# Mutating a minibinder against UvrC

The target is the GIY-YIG domain of UvrABC system protein C from Haloquadratum walsbyi.

Target sequence: AEPGVYQFLEDNTVRYVGKALELRDRVRSYADPRSERIRQMVARADDIDIALTETETQALLLEANLIKRHQPRYNV

Starting binder: PSEEEKEEARRRFEEAMDRGIRKARRFIERGGATADEVIDSIEDEKDELQDIIEEFKDDREFAKELKKAFMKFILVVLQLIFASQ

Backbone model:
């Protein structure tokens, strides 16, 4: 899989940032009924953006920078 | 790839997404389906969508377009599952 980050959006506000590889591998964990935080994030999202990077290291740095910049509600 | 090939890929992609969403809804409407059962019901469509993305991996902008659509498909399926619970 190609490295990168994705962002769940609500009304053009970034609410969650994750690495693209993690989303593909974690679809079932996002469907876990016991995770109220993730349930709220998914239920409210109305768009997704994705940014591809050349390396996984670049994806990690971009993820960290986007989390710091946006303070997304559903990231820990 | 030609613009005609990309338009055909979009049609194929949209058809697979629509089929996956219909299957997920069918499982949910039966009642009692677990999230795992709903996700299992669309594994073929998920694989088909990923195969189309791989087919166009050398066109970075088009592959990005398809990847974004794939992620929106996953979001819709998750939202259907959560609405049923």
């Amino acid at each position: 899989a190609e490295p990168g980050v994705y962002q769940f959006l609500e009304d053009n506000t970034v609410r969650y940032v994750g690495k693209a590889l993690e989303l593909r591998d974690r679809v079932r964990s996002y469907a876990d009924p016991r995770s109220e935080r993730i349930r709220q994030m998914v239920a409210r999202a109305d768009d997704i953006d994705i940014a591809l990077t050349e390396t996984e290291t670049q994806a990690l740095l971009l993820e960290a920078n986007l989390i710091k910049r946006h303070q997304p509600r559903y990231n820990v | 790839p030609s613009e005609e090939e990309k338009e055909e890929a979009r049609r194929r992609f949209e058809e697979a997404m629509d089929r996956g969403i219909r299957k997920a809804r069918r499982f949910i409407e039966r009642g009692g389906a677990t999230a795992d059962e709903v996700i299992d019901s669309i594994e073929d469509e998920k694989d088909e969508l990923q195969d189309i993305i791989e087919e166009f991996k050398d066109d970075r902008e088009f592959a990005k377009e398809l990847k974004k659509a794939f992620m929106k498909f996953i979001l819709v399926v998750l939202q259907l599952i959560f609405a049923s619970q």

All structures and changes in binding here are predictions, not measurements.

## E15A, F27K, Q50E and E54K

Do mutations outside the main interface matter? This variant ranks about the same as the start, which remains the running best. Binder position 50 only grazes target R24, as glutamine or glutamate, and the other three make no lasting contact.

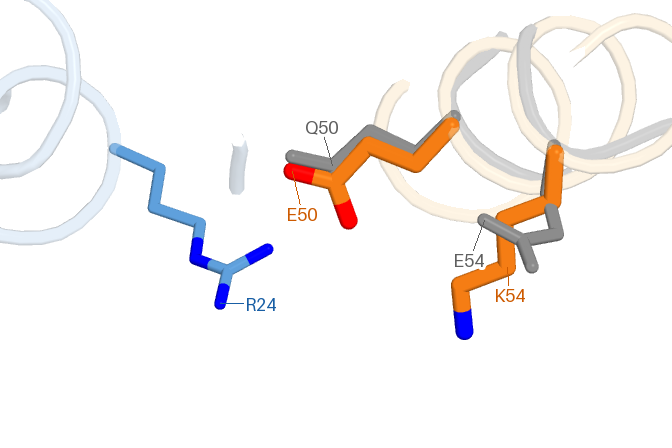
Q50E and E54K with target R24, showing old side chains in gray, new ones in orange and target residues in blue. Each close-up shows one of several predicted models, with close polar atoms joined by dashes; the text goes by what most predictions agree on, which may be fewer bonds.

## K64I, K68M, M71D and Q79M

What does rearranging charges on helix 3 do? Predicted affinity decreases sharply, and the binder cannot be placed reliably. Its M71 had rested against target L23 and I48, a nonpolar spot probably ill suited to aspartate, while its K68 had paired with target D49. No single mutation can be blamed.

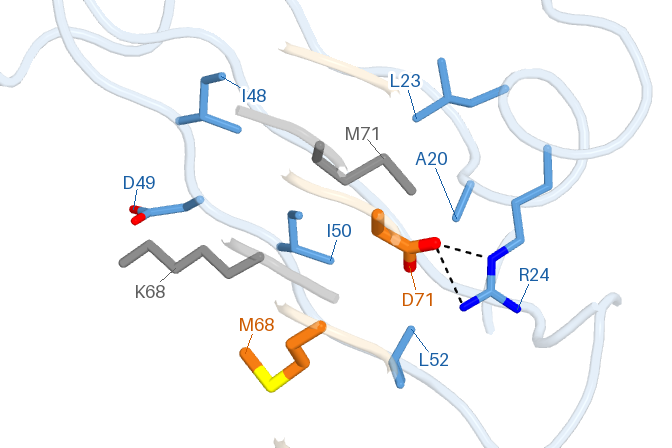
M71D and K68M with target L23, I48, D49 and I50.

## Q79K and F82L

How about two mutations late in helix 3? The variant ranks worse. Binder K79 adds a hydrogen bond to the backbone of target A43 but stops packing against V42. The binder's smaller L82 keeps target R39 and V42 while losing A31, so reduced packing may outweigh the new bond.

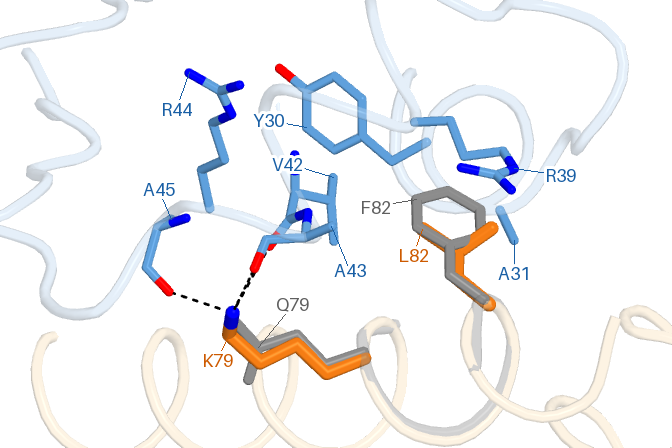
F82L and Q79K with target A31, R39, V42, A43 and A45.

## K68I, I74Y, L75W and L78Y

What happens with aromatic rings along helix 3? The design ranks far worse, with no dependable docking arrangement. Binder L75 had nestled among target F8, V42, A45 and I48, and binder L78 against target Y30, A31 and V42. Larger rings may not fit, though K68I also removes a salt bridge.

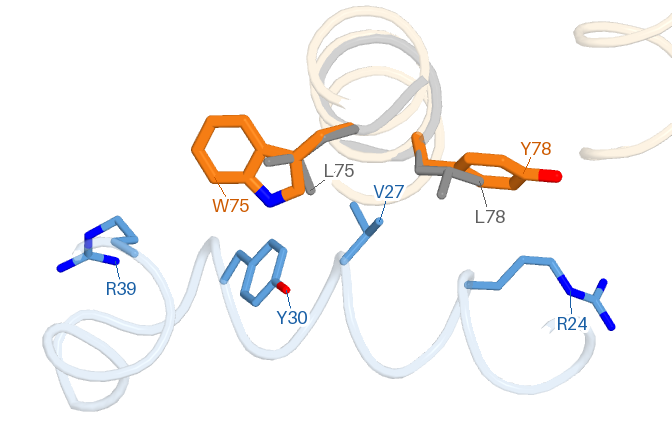
L75W and L78Y with target R24, V27, Y30 and R39, the old binder overlaid on the new pose.

## E43Y, K72N, Q79Y and Q85W

Can three aromatics and an asparagine replace polar contacts? Predicted affinity decreases steeply, and the binding geometry becomes uncertain. Binder E43 and K72 had formed salt bridges with target R28 and D47, and both glutamines had made hydrogen bonds. Losing these pairings is a plausible cause.

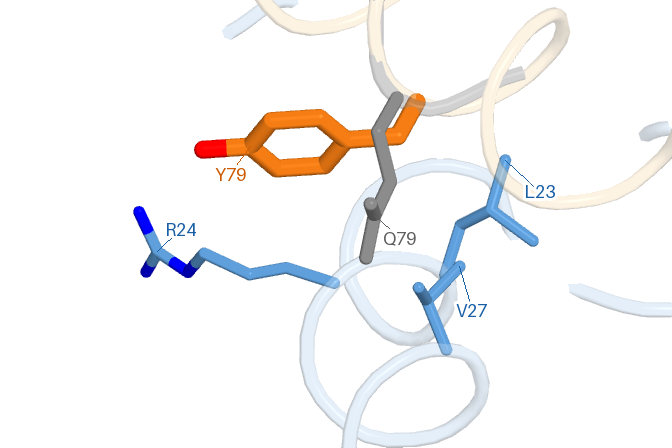
Q79Y with target L23, R24 and V27, the old binder superimposed on the new pose.

## F27K, I39N, M71F and F82Y

Where does this mix of polar and aromatic residues land? It ranks about level with the start and is set aside. Binder F71 additionally reaches target Y6, A20 and I50, and binder Y82 hydrogen-bonds to the backbone of target Y30. Losses may offset this: binder N39 leaves target R28, and the salt bridge to target D49 disappears.

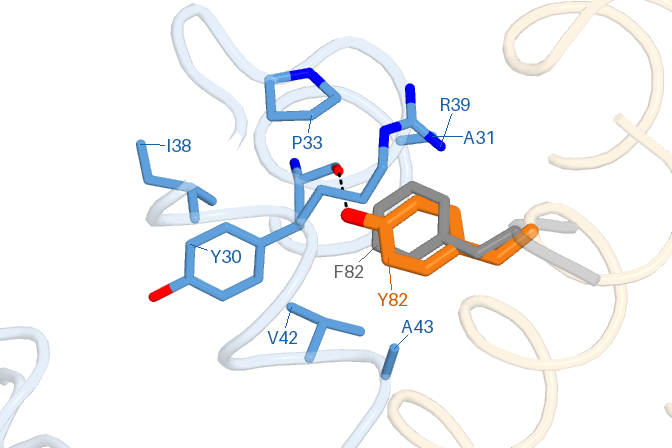
F82Y with target Y30, A31, R39, V42 and A43.

## K46I and Q50E

What if helix 2 becomes more negative? Predicted affinity increases slightly, making this the running best. Binder E50 now forms a salt bridge with target R24, which the new isoleucine just brushes. Q50E made no such bridge in the first variant, so removing the nearby lysine may free the glutamate to pair with the target.

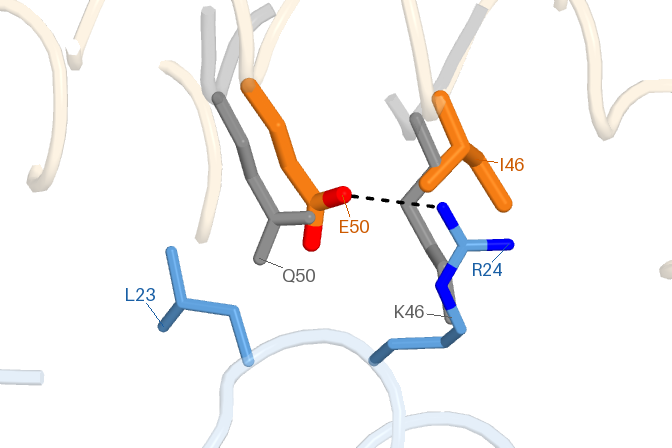
Q50E and K46I with target L23 and R24.

## D36W, L75K, L78Q and F82I

How does a variant with two leucines turned polar fare? It ranks far worse than the running best and has no trustworthy placement. Lysine and glutamine probably suit the leucines' nonpolar surroundings poorly, but D36W also removes a salt bridge to target R28, and F82I takes away a contacting ring.

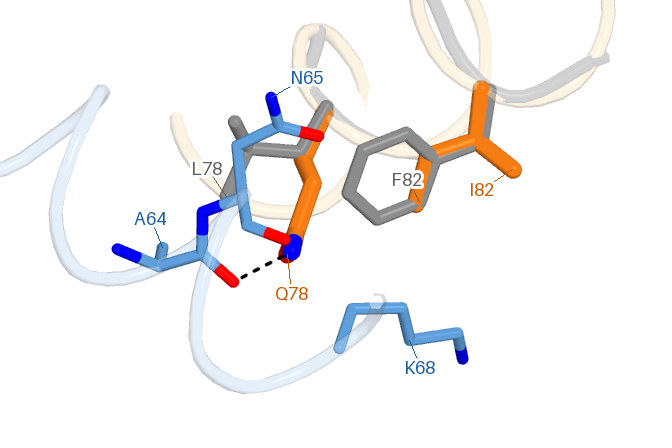
L78Q and F82I with target A64, N65 and K68, the old binder laid over the new pose.

## K64R, K67M, Q79K and F82L

What happens when Q79K and F82L return in new company? Predicted affinity increases greatly, and all four mutations join the running best. Where binder K64 only skimmed target I50, the arginine hydrogen-bonds to that residue's backbone, lies against target I50 and L52, and forms a salt bridge with D49. Binder M67 trades a salt bridge with target E2 for contact with I50.

Because Q79K and F82L ranked worse as a pair, the gain probably comes from positions 64 and 67, although helix 2 has also changed since then.

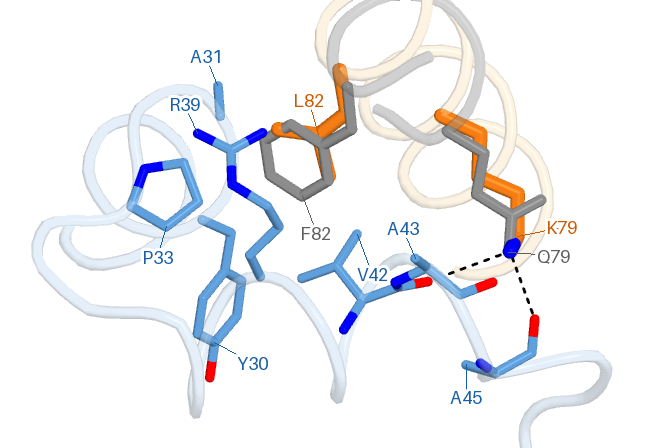
F82L and Q79K with target P33, V42, A43 and A45.

## E14Q, A63L, M71A and I74L

Does redistributing bulk along helix 3 matter? Predicted affinity is essentially unchanged, so the running best stands. Binder A71 keeps target I48 but gives up Y6, L23 and I50. The binder's new leucines may compensate, with L74 against target L23 and V27, and L63 against target E2 and L52.

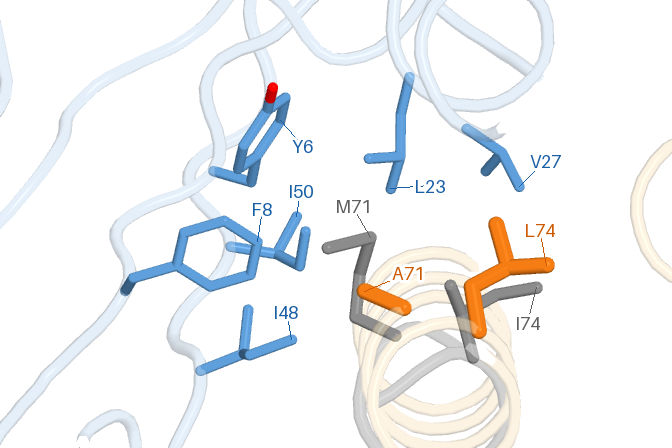
M71A and I74L with target Y6, L23, V27, I48 and I50.

## K57R, F70Y, M71A and V76A

And M71A without those leucines? This variant ranks worse. Binder A71 again holds only target I48, and binder R57 loosens the contact with target E2. Binder Y70 and I74 pick up target L23, apparently too little to make up the difference.

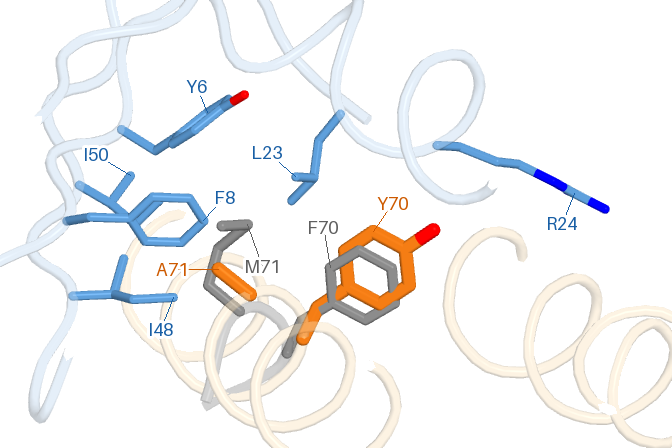
M71A and F70Y with target Y6, L23, I48 and I50.

## E29A, K57R, M71A and I74L

How do M71A and I74L do alongside E29A and K57R? The variant ranks better and becomes the running best. Binder A71 now touches both target I48 and I50, binder L74 covers target L23 and V27, and binder K68 regains its salt bridge with target D49.

The alanine and leucine may complement each other, yet they were also together in a variant that ranked level. With binder A29 off the interface and R57 only grazing it, the contacts do not fully explain the gain.

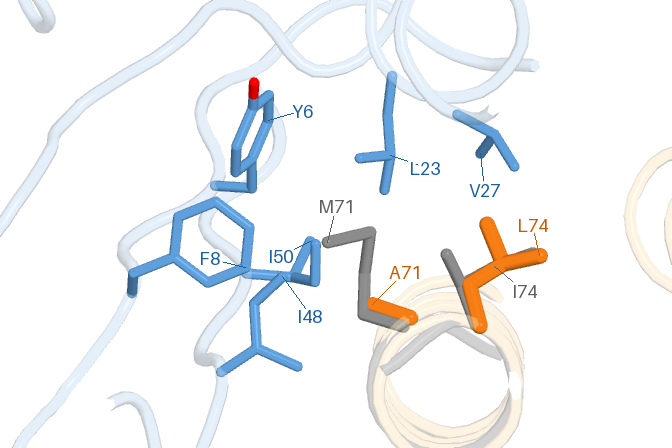
M71A and I74L with target F8, L23, V27, I48 and I50.

## A33L, I46M, R57A and A71M

What if methionine returns to position 71? The ranking hardly moves, and nothing is carried forward. Binder M71 recovers target Y6 and L23, while binder L74 and L78 lose target V27, perhaps an even trade. Binder M46 leans on target R24 as isoleucine did.

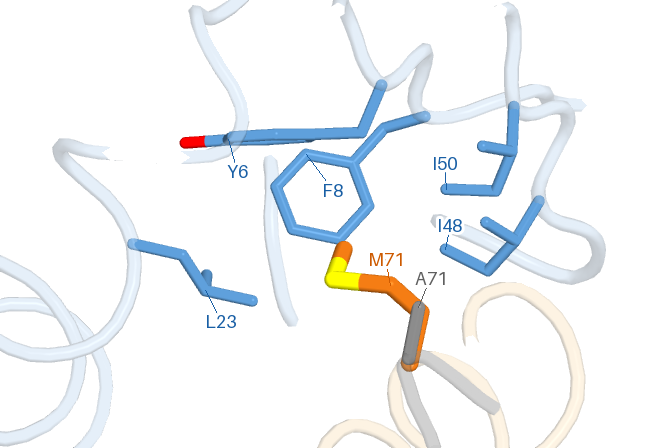
A71M with target Y6, L23, I48 and I50.

## E43P, K68T, L75I and L78Q

What does a proline in helix 2 do, together with three mutations in helix 3? Predicted affinity decreases greatly, and the binder shifts on the target. E43P removes salt bridges to target R24 and R28, and proline may distort the helix. K68T loses the bridge to target D49, while L78Q puts a polar group against target A31, P33 and V42. Their separate effects are unknown.

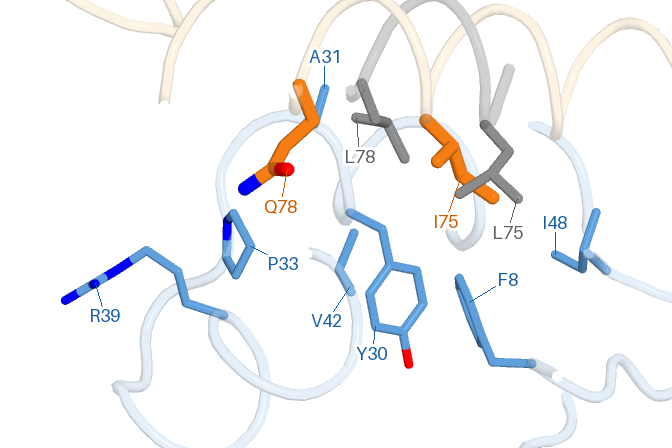
L78Q and L75I with target F8, A31, P33, V42 and I48.

## What this target wants from a binder

The best design overall carries E29A, K46I, Q50E, K57R, K64R, K67M, M71A, I74L, Q79K and F82L, and ranks far better than the start.

Final binder: PSEEEKEEARRRFEEAMDRGIRKARRFIARGGATADEVIDSIEDEIDELEDIIEEFRDDREFARELMKAFAKFLLVVLKLILASQ

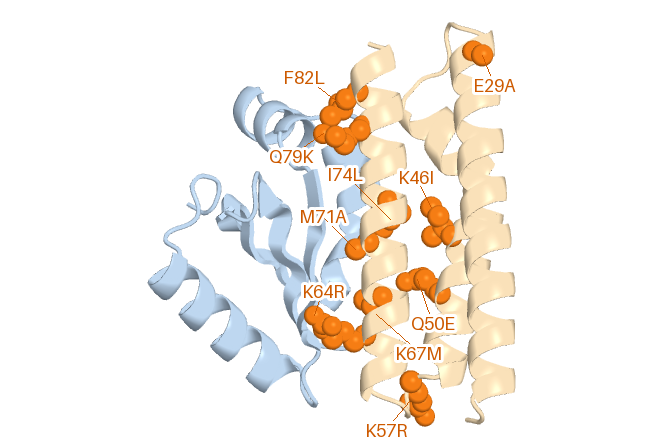
The final complex, with the target pale blue, the binder pale orange and the mutated side chains as orange spheres.

On helix 2, the predictions favor an acidic face, with binder D36, D40, E43, D47 and E50 meeting target R24 and R28. On helix 3, they favor basic residues at 64, 68 and 72, opposite target D49 and D47.

They also favor aliphatic packing: methionine at binder position 67 against target I50, and leucines at 74, 75 and 78 across target L23, V27, V42 and A45. Position 71 accepts methionine or, alongside L74, alanine. Binder K79 and L82 contact the region around target V42 but showed no benefit as an isolated pair.

The predictions disfavor charged or polar residues at 71, 75 and 78, several large rings crowded into the interface, and replacing the acids that face target R28. Each warning comes from variants with several mutations, so it applies most firmly to those combinations.